# Minibinder design against a Sutterella seckii thioredoxin family protein

A tryptophan sits in a loop of this thioredoxin family protein from Sutterella seckii, directly ahead of the Cys-x-x-Cys motif typical of the family. A 68-residue minibinder is designed against the surface around it. All structures and binding outcomes here come from computational prediction, and none is measured.

Target sequence: MRSRGRSTTRRSRRFPLRSVRQDPARSGGIPEKIMSDSPAILALTRRIASGAPVFLFFSGSWCDACRAMKPLFLEAARTHAGEAEFAVADIEEASYLAADCGVSSLPAIVFFRDGDDMDMLAGRFSRGELEAFISRMLP

Starting binder: PPDGVIVPIELFDRYLEERNGALFIHMRPEYDDENGTARVTFGFLVKSEEERDRYMQEFLEEIDRIAA

The two are predicted to dock like this:
Amino acid sequence: MRSRGRSTTRRSRRFPLRSVRQDPARSGGIPEKIMSDSPAILALTRRIASGAPVFLFFSGSWCDACRAMKPLFLEAARTHAGEAEFAVADIEEASYLAADCGVSSLPAIVFFRDGDDMDMLAGRFSRGELEAFISRMLP
Amino acid sequence: PPDGVIVPIELFDRYLEERNGALFIHMRPEYDDENGTARVTFGFLVKSEEERDRYMQEFLEEIDRIAA
Repeated sequence: MRSRGRSTTRRSRRFPLRSVRQDPARSGGIPEKIMSDSPAILALTRRIASGAPVFLFFSGSWCDACRAMKPLFLEAARTHAGEAEFAVADIEEASYLAADCGVSSLPAIVFFRDGDDMDMLAGRFSRGELEAFISRMLP
Repeated sequence: PPDGVIVPIELFDRYLEERNGALFIHMRPEYDDENGTARVTFGFLVKSEEERDRYMQEFLEEIDRIAA
């Protein structure tokens, strides 16, 4: 009897994120929570589902660590151009995708390959830590 | 406010520092530099008022510990 699979088994194609809630947001200009991921995030989700390798940086405008770490992420995106797609997502625009990936804190970088979330780097990181994460994820 | 708390920025900074700067996604801080406080709400991506209140209580317990 094999120990229960806690490994990252390559599961069958993960299908779409939690369905967009249809919510009567009938407020007349009152700010409201995002009820669905934005069109840009949905397009990114389709690329992820197709198997493209993607590093996704989840951020929030109120998050100081996110603001501090974003330049390092963008620098890595330039260094590794062509090896994977690097994208930034505002957590309020990508809340359903974040939930599907198990993102519980910000900032977080999730790597996707073959339609599955493979691993995550969370909190503050050094340039070296980011490069090590990327090197581990890319063959 | 019923979905948030106000804490000194110094204590909130130490809270985040212990977590390597990581901020739970259910928390939304709003800083008031003039008063030296942060208002932290706990409503984002929360399933119920009970869950929000639990997150808030857990946060306050940590702030109390740090305030020693």

Each variant carries one or more swaps in the binder and is compared with the parent, meaning the best design up to that point.

## Asn20His and Leu23Glu

With histidine in place of Asn20 and glutamate in place of Leu23, predicted affinity sinks far below the parent's. In the parent, Asn20 lies against the target's Arg124 and hydrogen-bonds to its backbone through both side chain and main chain. The binder's Leu23 pairs backbone to backbone with the target's Leu106. The variant has no reliable docked structure, and either swap could be responsible.

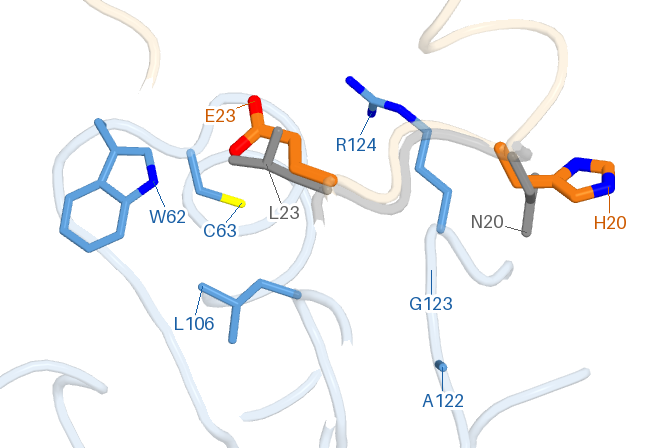
Histidine in place of Asn20 and glutamate in place of Leu23, overlaid on the parent's pose near the target's Leu106 and Arg124, with old side chains gray, new ones orange and target residues blue. Here and below, any dashes link polar atoms that lie close in one sampled model; the description keeps to bonds found in a majority of the models.

## Asn20Asp

According to the prediction, aspartate in place of Asn20 makes the binder much worse at holding the target. No confident complex emerges. Aspartate keeps asparagine's shape and might seem a good partner for the target's Arg124, but it lacks the amide hydrogens needed to donate a bond to a backbone carbonyl. Histidine can donate but has a different shape, so the inference is that this position needs the small amide itself.

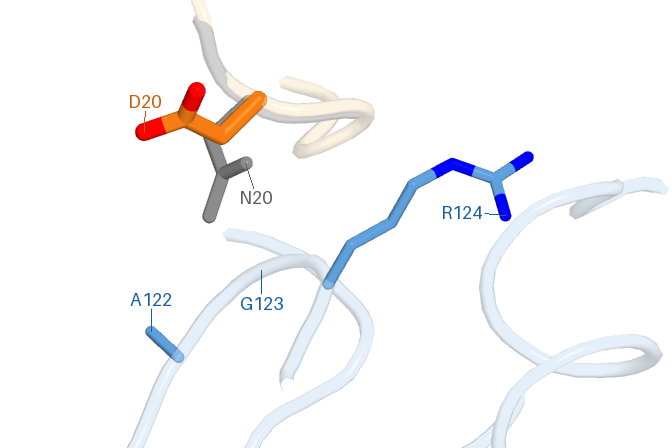
Aspartate in place of Asn20, overlaid on the parent's pose beside the target's Gly123 and Arg124.

## Arg28Val and Leu45Tyr

Valine in place of Arg28 with tyrosine in place of Leu45 is predicted to reduce affinity sharply. The parent's Arg28, on a strand, rests on the target's Trp62 and forms a salt bridge with its Glu92, while Leu45 lies against the target's Ser95. Valine has neither arginine's reach nor its charge, and tyrosine adds bulk and a hydroxyl. The variant cannot be placed with confidence, and the two effects are not separable.

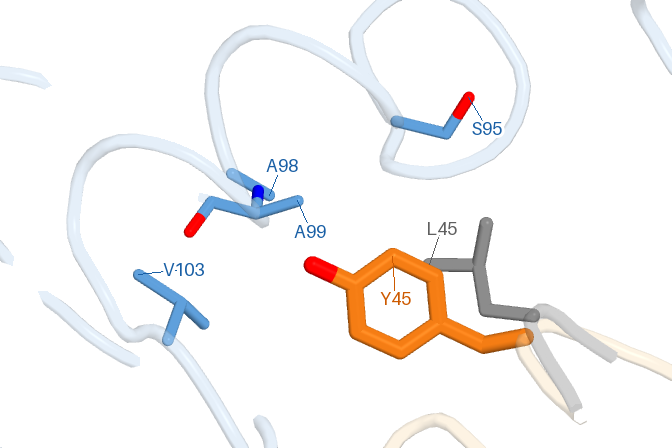
Tyrosine in place of Leu45, overlaid on the parent's pose near the target's Ser95 and Val103.

## Ile25Phe

With phenylalanine in place of Ile25, engagement with the target likely fades severely. The binder's Ile25 nestles against the target loop running from Val103 to Leu106 and makes a backbone hydrogen bond with Ser104 there. The variant gives no dependable pose, perhaps because a rigid ring cannot fit where the smaller aliphatic chain does.

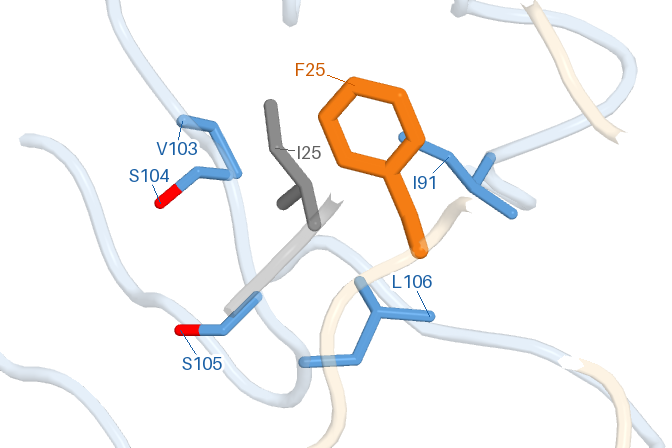
Phenylalanine in place of Ile25, with the target's Ile91 and Val103 through Leu106.

## Leu23Met

With methionine in place of Leu23, predicted affinity rises above the parent's. Position 23 keeps its backbone bond to the target's Leu106 and gains no partner of its own. The pose shifts, however, and the binder's Phe44 now reaches the target's Trp62. The flexible, unbranched methionine may help indirectly by letting the binder settle differently. This variant becomes the parent.

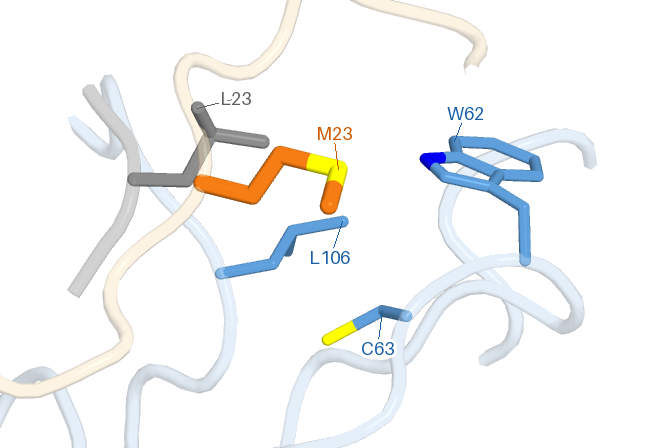
Methionine in place of Leu23, with the target's Trp62, Cys63 and Leu106.

## Phe44Met and Glu49Gln

According to the prediction, methionine in place of Phe44 and glutamine in place of Glu49 make the binder worse at holding the target. Phe44 spans the target's Trp62, Ile91 and Glu92, whereas methionine, in a shifted pose, misses Ile91. Glutamine at 49 also gives up a faint touch on the target's Ile30. Reduced nonpolar coverage is a plausible cause, though neither swap is tested alone.

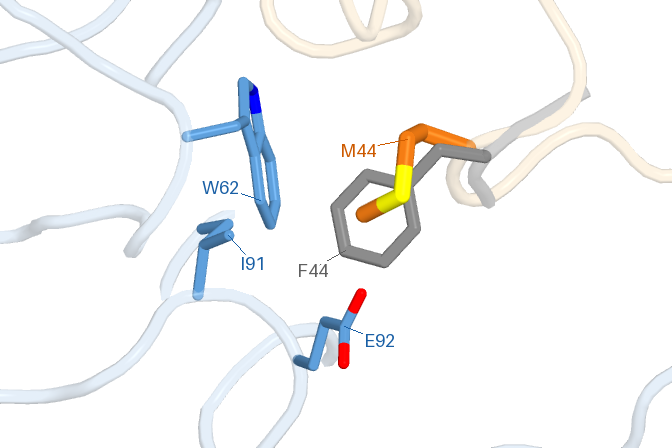
Methionine in place of Phe44, with the parent overlaid on the new pose beside the target's Trp62, Ile91 and Glu92.

## Met23Leu, Glu30Lys and Leu60Arg

Leucine in place of Met23, lysine in place of Glu30 and arginine in place of Leu60 are together predicted to reduce affinity. Leucine keeps the backbone bond to the target's Leu106 and touches its Trp62, but the pose moves and the binder's Phe44 leaves that tryptophan. Binder positions 30 and 60 have no lasting target contact before or after, so any effect of their added positive charge is presumably indirect.

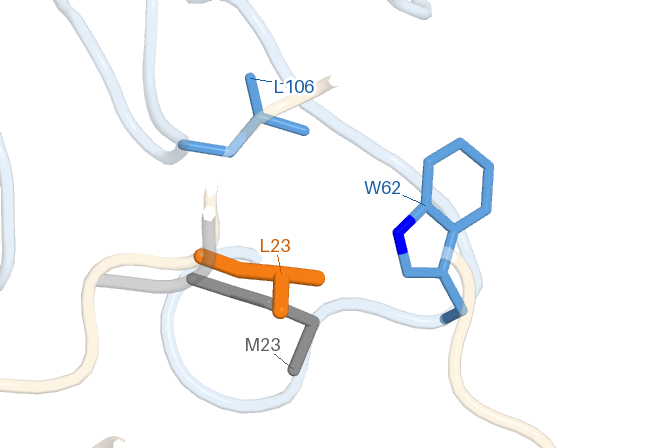
Leucine in place of Met23, with the target's Trp62 and Leu106.

## Ile25Leu

With leucine in place of Ile25, engagement with the target likely fades a great deal. In this parent, isoleucine lies against the target's Ile91, Val103 and Ser104. Leucine keeps these and the Ser104 backbone bond and extends to Ser105 and Leu106, while the binder's Phe44 loses the target's Trp62. The contacts do not readily explain so large a drop.

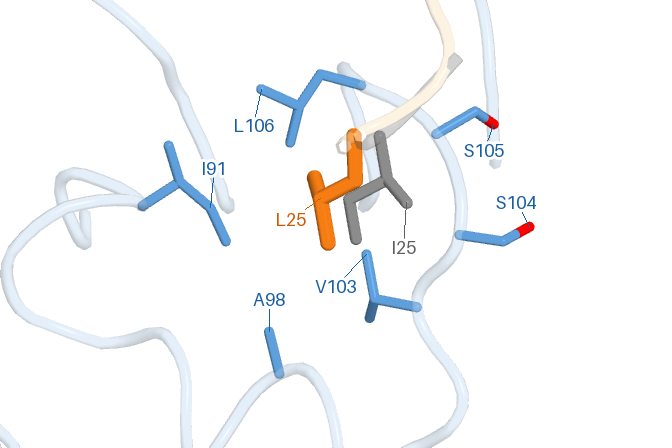
Leucine in place of Ile25, with the parent overlaid on the new pose near the target's Ile91 and Val103 through Leu106.

## Glu17Gly, Gly21Val and Met23Ser

With glycine in place of Glu17, valine in place of Gly21 and serine in place of Met23, predicted affinity falls well below the parent's. No trustworthy pose results. The parent's Glu17 has no stable target contact, but glycine could loosen its helix. Valine may crowd the loop where Gly21 skims the target's Ala65, Leu106 and Arg124, and serine removes nonpolar bulk at the backbone bond to Leu106. Any of these could contribute.

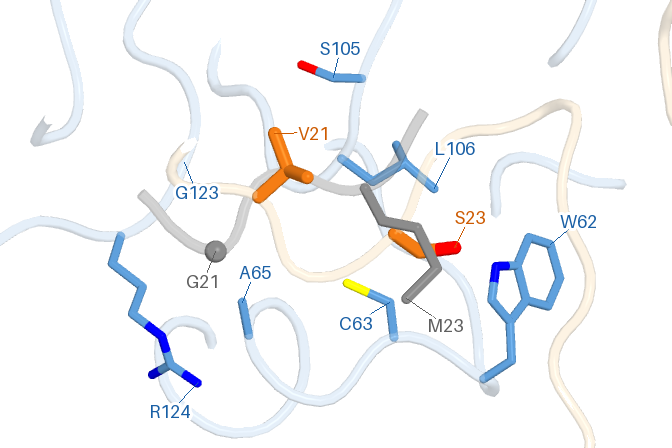
Valine in place of Gly21 and serine in place of Met23, overlaid on the parent's pose near the target's Ala65, Leu106 and Arg124.

## Glu18Gly, Tyr31Gln and Ser48Ala

According to the prediction, glycine in place of Glu18, glutamine in place of Tyr31 and alanine in place of Ser48 leave the binder far worse at holding the target. The variant cannot be docked reliably. In the parent, Glu18 has no steady partner on the target, and Tyr31 and Ser48 only graze the target's Asp64 and Ile30, respectively. Such light contacts do not account for the result, which may reflect a disturbed binder fold.

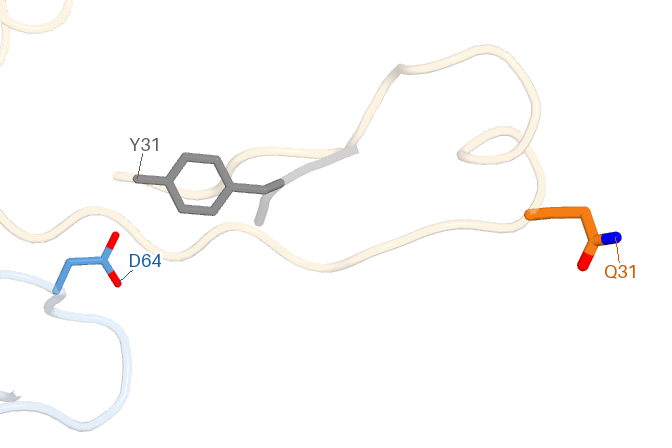
Glutamine in place of Tyr31, overlaid on the parent's pose beside the target's Asp64.

## Phe24Pro, Ile25Leu and Leu45Phe

Proline in place of Phe24, leucine in place of Ile25 and phenylalanine in place of Leu45 are jointly predicted to enhance affinity. Proline, like the residue it replaces, only brushes the target's Ser104 and Ser105. Leucine again covers the target's Ile91 and Val103 through Leu106, and the larger Phe45 adds Ile91 to its position's contact with Ser95.

The pose shifts, and the binder's Asp3 gains a salt bridge to the target's Arg26. The binder's Met27 loses a hydrogen bond to the target's Trp62, and Phe44 leaves both Trp62 and Ile91. Since leucine alone fares badly at 25, its value appears to depend on its companions: proline may stiffen the loop, and Phe45 may take over at Ile91. All three swaps pass into the new parent.

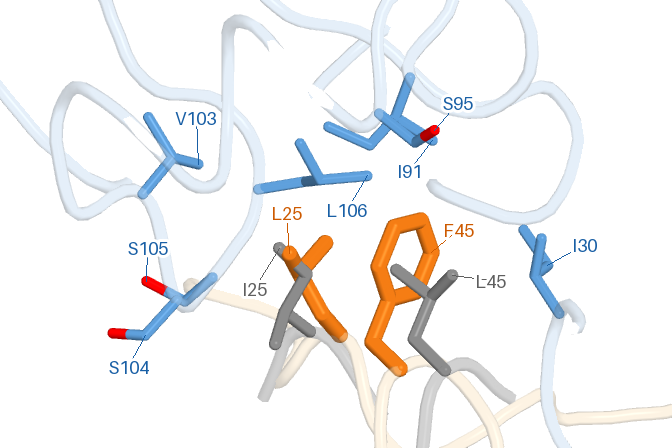
Leucine in place of Ile25 and phenylalanine in place of Leu45, with the parent overlaid on the new pose near the target's Ile91, Ser95 and Val103 through Leu106.

## Arg28Met

With methionine in place of Arg28, engagement with the target likely weakens drastically. Methionine still rests on the target's Trp62 but cannot form the salt bridge with its Glu92. In the shifted pose, the binder's Met27 and Phe44 regain Trp62, its Ile6 meets the target's Asp23, and its Asp3 loses the target's Arg26. Together with the earlier valine variant, this suggests that position 28 needs positive charge as well as reach.

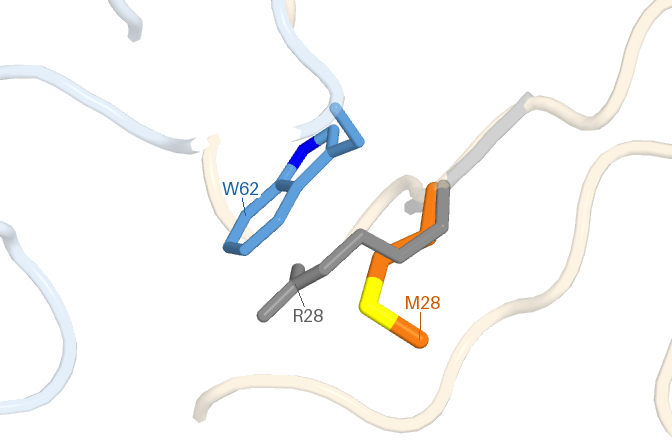
Methionine in place of Arg28, with the parent overlaid on the new pose beside the target's Trp62.

## Asp64Glu

With glutamate in place of the binder's Asp64, predicted affinity stays about level with the parent's. Aspartate on this helix just grazes the target's Phe15, whereas the longer glutamate lies against its Leu17. As the pose shifts, the binder's Asp3 trades its salt bridge with the target's Arg26 for contacts with Asp23 and Ala25, and the binder's Ile6 also meets Asp23. These arrangements seem interchangeable, and the parent is retained.

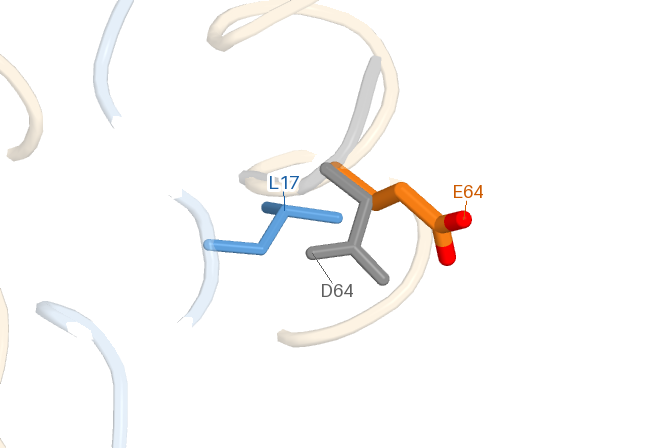
Glutamate in place of the binder's Asp64, with the parent overlaid on the new pose beside the target's Leu17.

## Pro1Gln, Gly43Thr and Phe44Gln

According to the prediction, glutamine in place of Pro1, threonine in place of Gly43 and glutamine in place of Phe44 make the binder worse at holding the target. The parent's Pro1 lightly touches the target's Gln22 and Arg26, while Gly43 and Phe44 skim the target loop around Gly29. None of the replacements keeps a steady contact, and the binder adopts a different pose. Losing glycine's flexibility or phenylalanine's bulk may reshape the binder's loop.

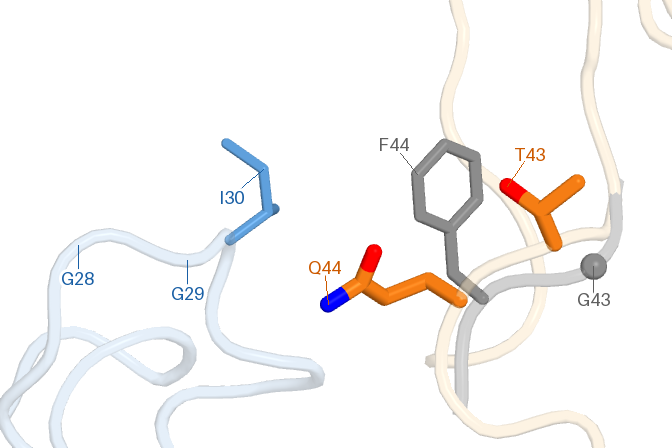
Threonine in place of Gly43 and glutamine in place of Phe44, with the target's Gly28, Gly29 and Ile30.

## Leu25Tyr and Arg52Leu

Tyrosine in place of Leu25 with leucine in place of Arg52 is predicted to reduce affinity greatly. No credible complex is obtained. The parent's Arg52 has no persistent target contact, while Leu25 fits against the target's Ile91 and Val103 through Leu106. The earlier phenylalanine result points to the ring as the likelier problem, although the swap at 52 cannot be excluded.

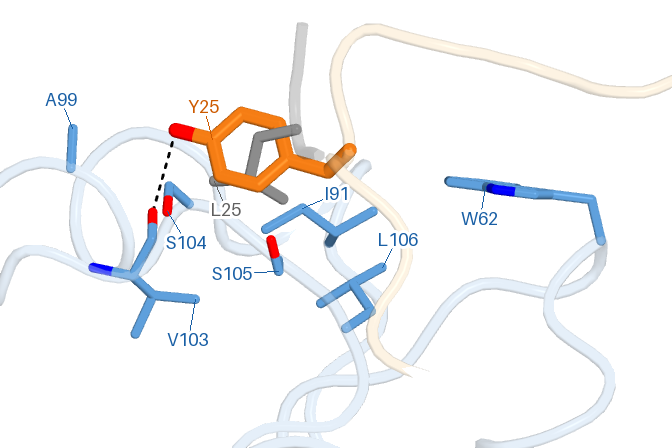
Tyrosine in place of Leu25, with the target's Trp62, Ile91 and Val103 through Leu106.

## Leu25Ser and Arg52His

With serine in place of Leu25 and histidine in place of Arg52, engagement with the target likely fades steeply. Again the pose is unresolved. Serine could still make the backbone bond to the target's Ser104, but is probably too small and polar to cover its Ile91 and Val103. This variant also lacks Arg52, so position 25 may not be the whole explanation.

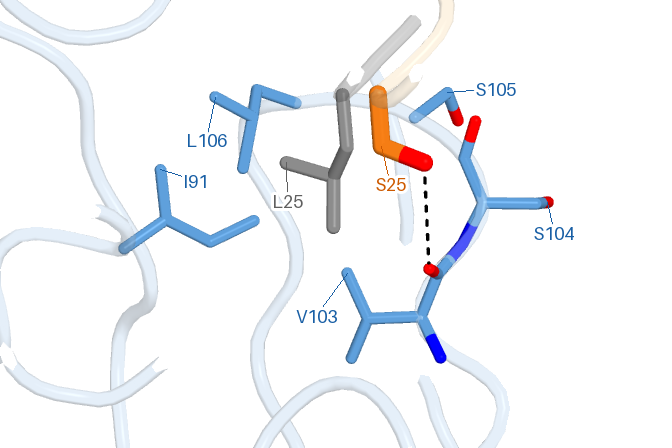
Serine in place of Leu25, with the target's Ile91 and Val103 through Leu106.

## Met23Leu and Ala67Asp

With leucine in place of Met23 and aspartate in place of Ala67, predicted affinity climbs above the parent's. Leucine preserves the backbone bond to the target's Leu106 and now presses against its Cys63. Elsewhere, the binder's Val5 and Arg39 pick up the target's Gln22 and Arg26, respectively. Position 67 has no steady contact either way, though its new negative charge may suit this arginine-rich target.

Leucine at 23 is less favored in earlier parents, so either the surrounding changes alter the preference or the aspartate supplies the gain. Both swaps are carried forward.

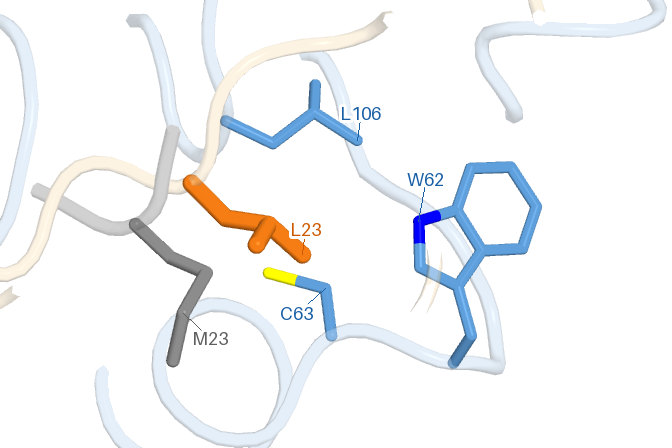
Leucine in place of Met23, with the target's Trp62, Cys63 and Leu106.

## Tyr31Lys, Gly43Asn and Lys47Arg

According to the prediction, lysine in place of Tyr31, asparagine in place of Gly43 and arginine in place of Lys47 leave the binder about as good at holding the target. Lysine turns a glancing contact with the target's Asp64 into a salt bridge. In a shifted pose, position 43 still only skims the loop around the target's Pro31, and Arg47 newly brushes the target's Ile30. The bridge may earn little because charged groups pay to shed water, or the other swaps may offset it. The parent is unchanged.

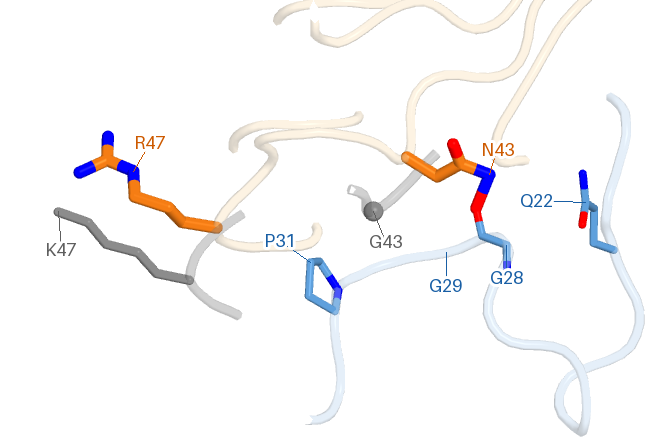
Asparagine in place of Gly43 and arginine in place of Lys47, with the target's Gly28, Gly29 and Pro31.

## The resulting design

The best design overall is the variant that introduces Leu23 and Asp67 together. Relative to the start, it has proline in place of Phe24, leucine in place of Ile25, phenylalanine in place of Leu45 and aspartate in place of Ala67. Its interface is modelled with confidence, and it is predicted to bind far better than the starting binder.

Final binder: PPDGVIVPIELFDRYLEERNGALPLHMRPEYDDENGTARVTFGFFVKSEEERDRYMQEFLEEIDRIDA

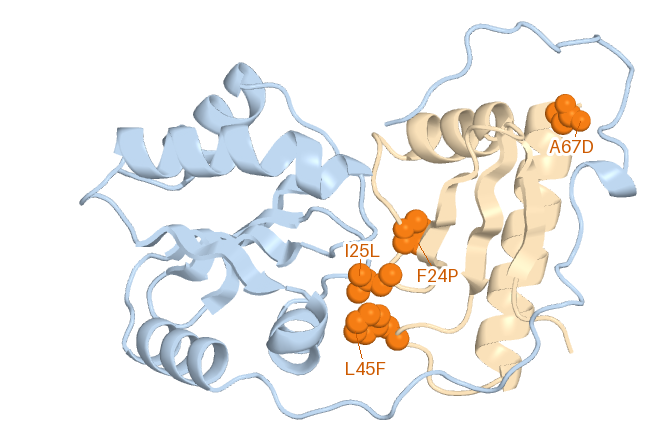
The whole final complex, with the target pale blue, the binder pale orange and side chains that differ from the start as orange spheres.

## What this target wants

The predictions favor a binder loop that pairs its backbone with the target's Arg124, Leu106 and Ser104, through positions 20, 23 and 25. They favor asparagine at 20, leucine or methionine at 23 depending on context, and a branched aliphatic side chain at 25: isoleucine, or leucine when accompanied by Pro24 and Phe45. Position 28 does best as arginine, lying on the target's Trp62 and pairing with its Glu92. The binder's Phe45 offers a nonpolar face to the target's Ile91 and Ser95.

In the final model, the binder's first strand also pairs with the backbone of the target's Arg21 and Asp23. The binder's Arg39 and Asp64 form salt bridges with the target's Asp23 and Arg14, respectively, although the variants do not establish how much these contacts contribute.

The predictions argue against aspartate at 20, aromatic rings at 25 and loss of the charge at 28. On weaker evidence from combined swaps, they also disfavor histidine at 20, polar residues at 23 or 25, valine at 21, replacing Phe44 and putting glycine into the first helix.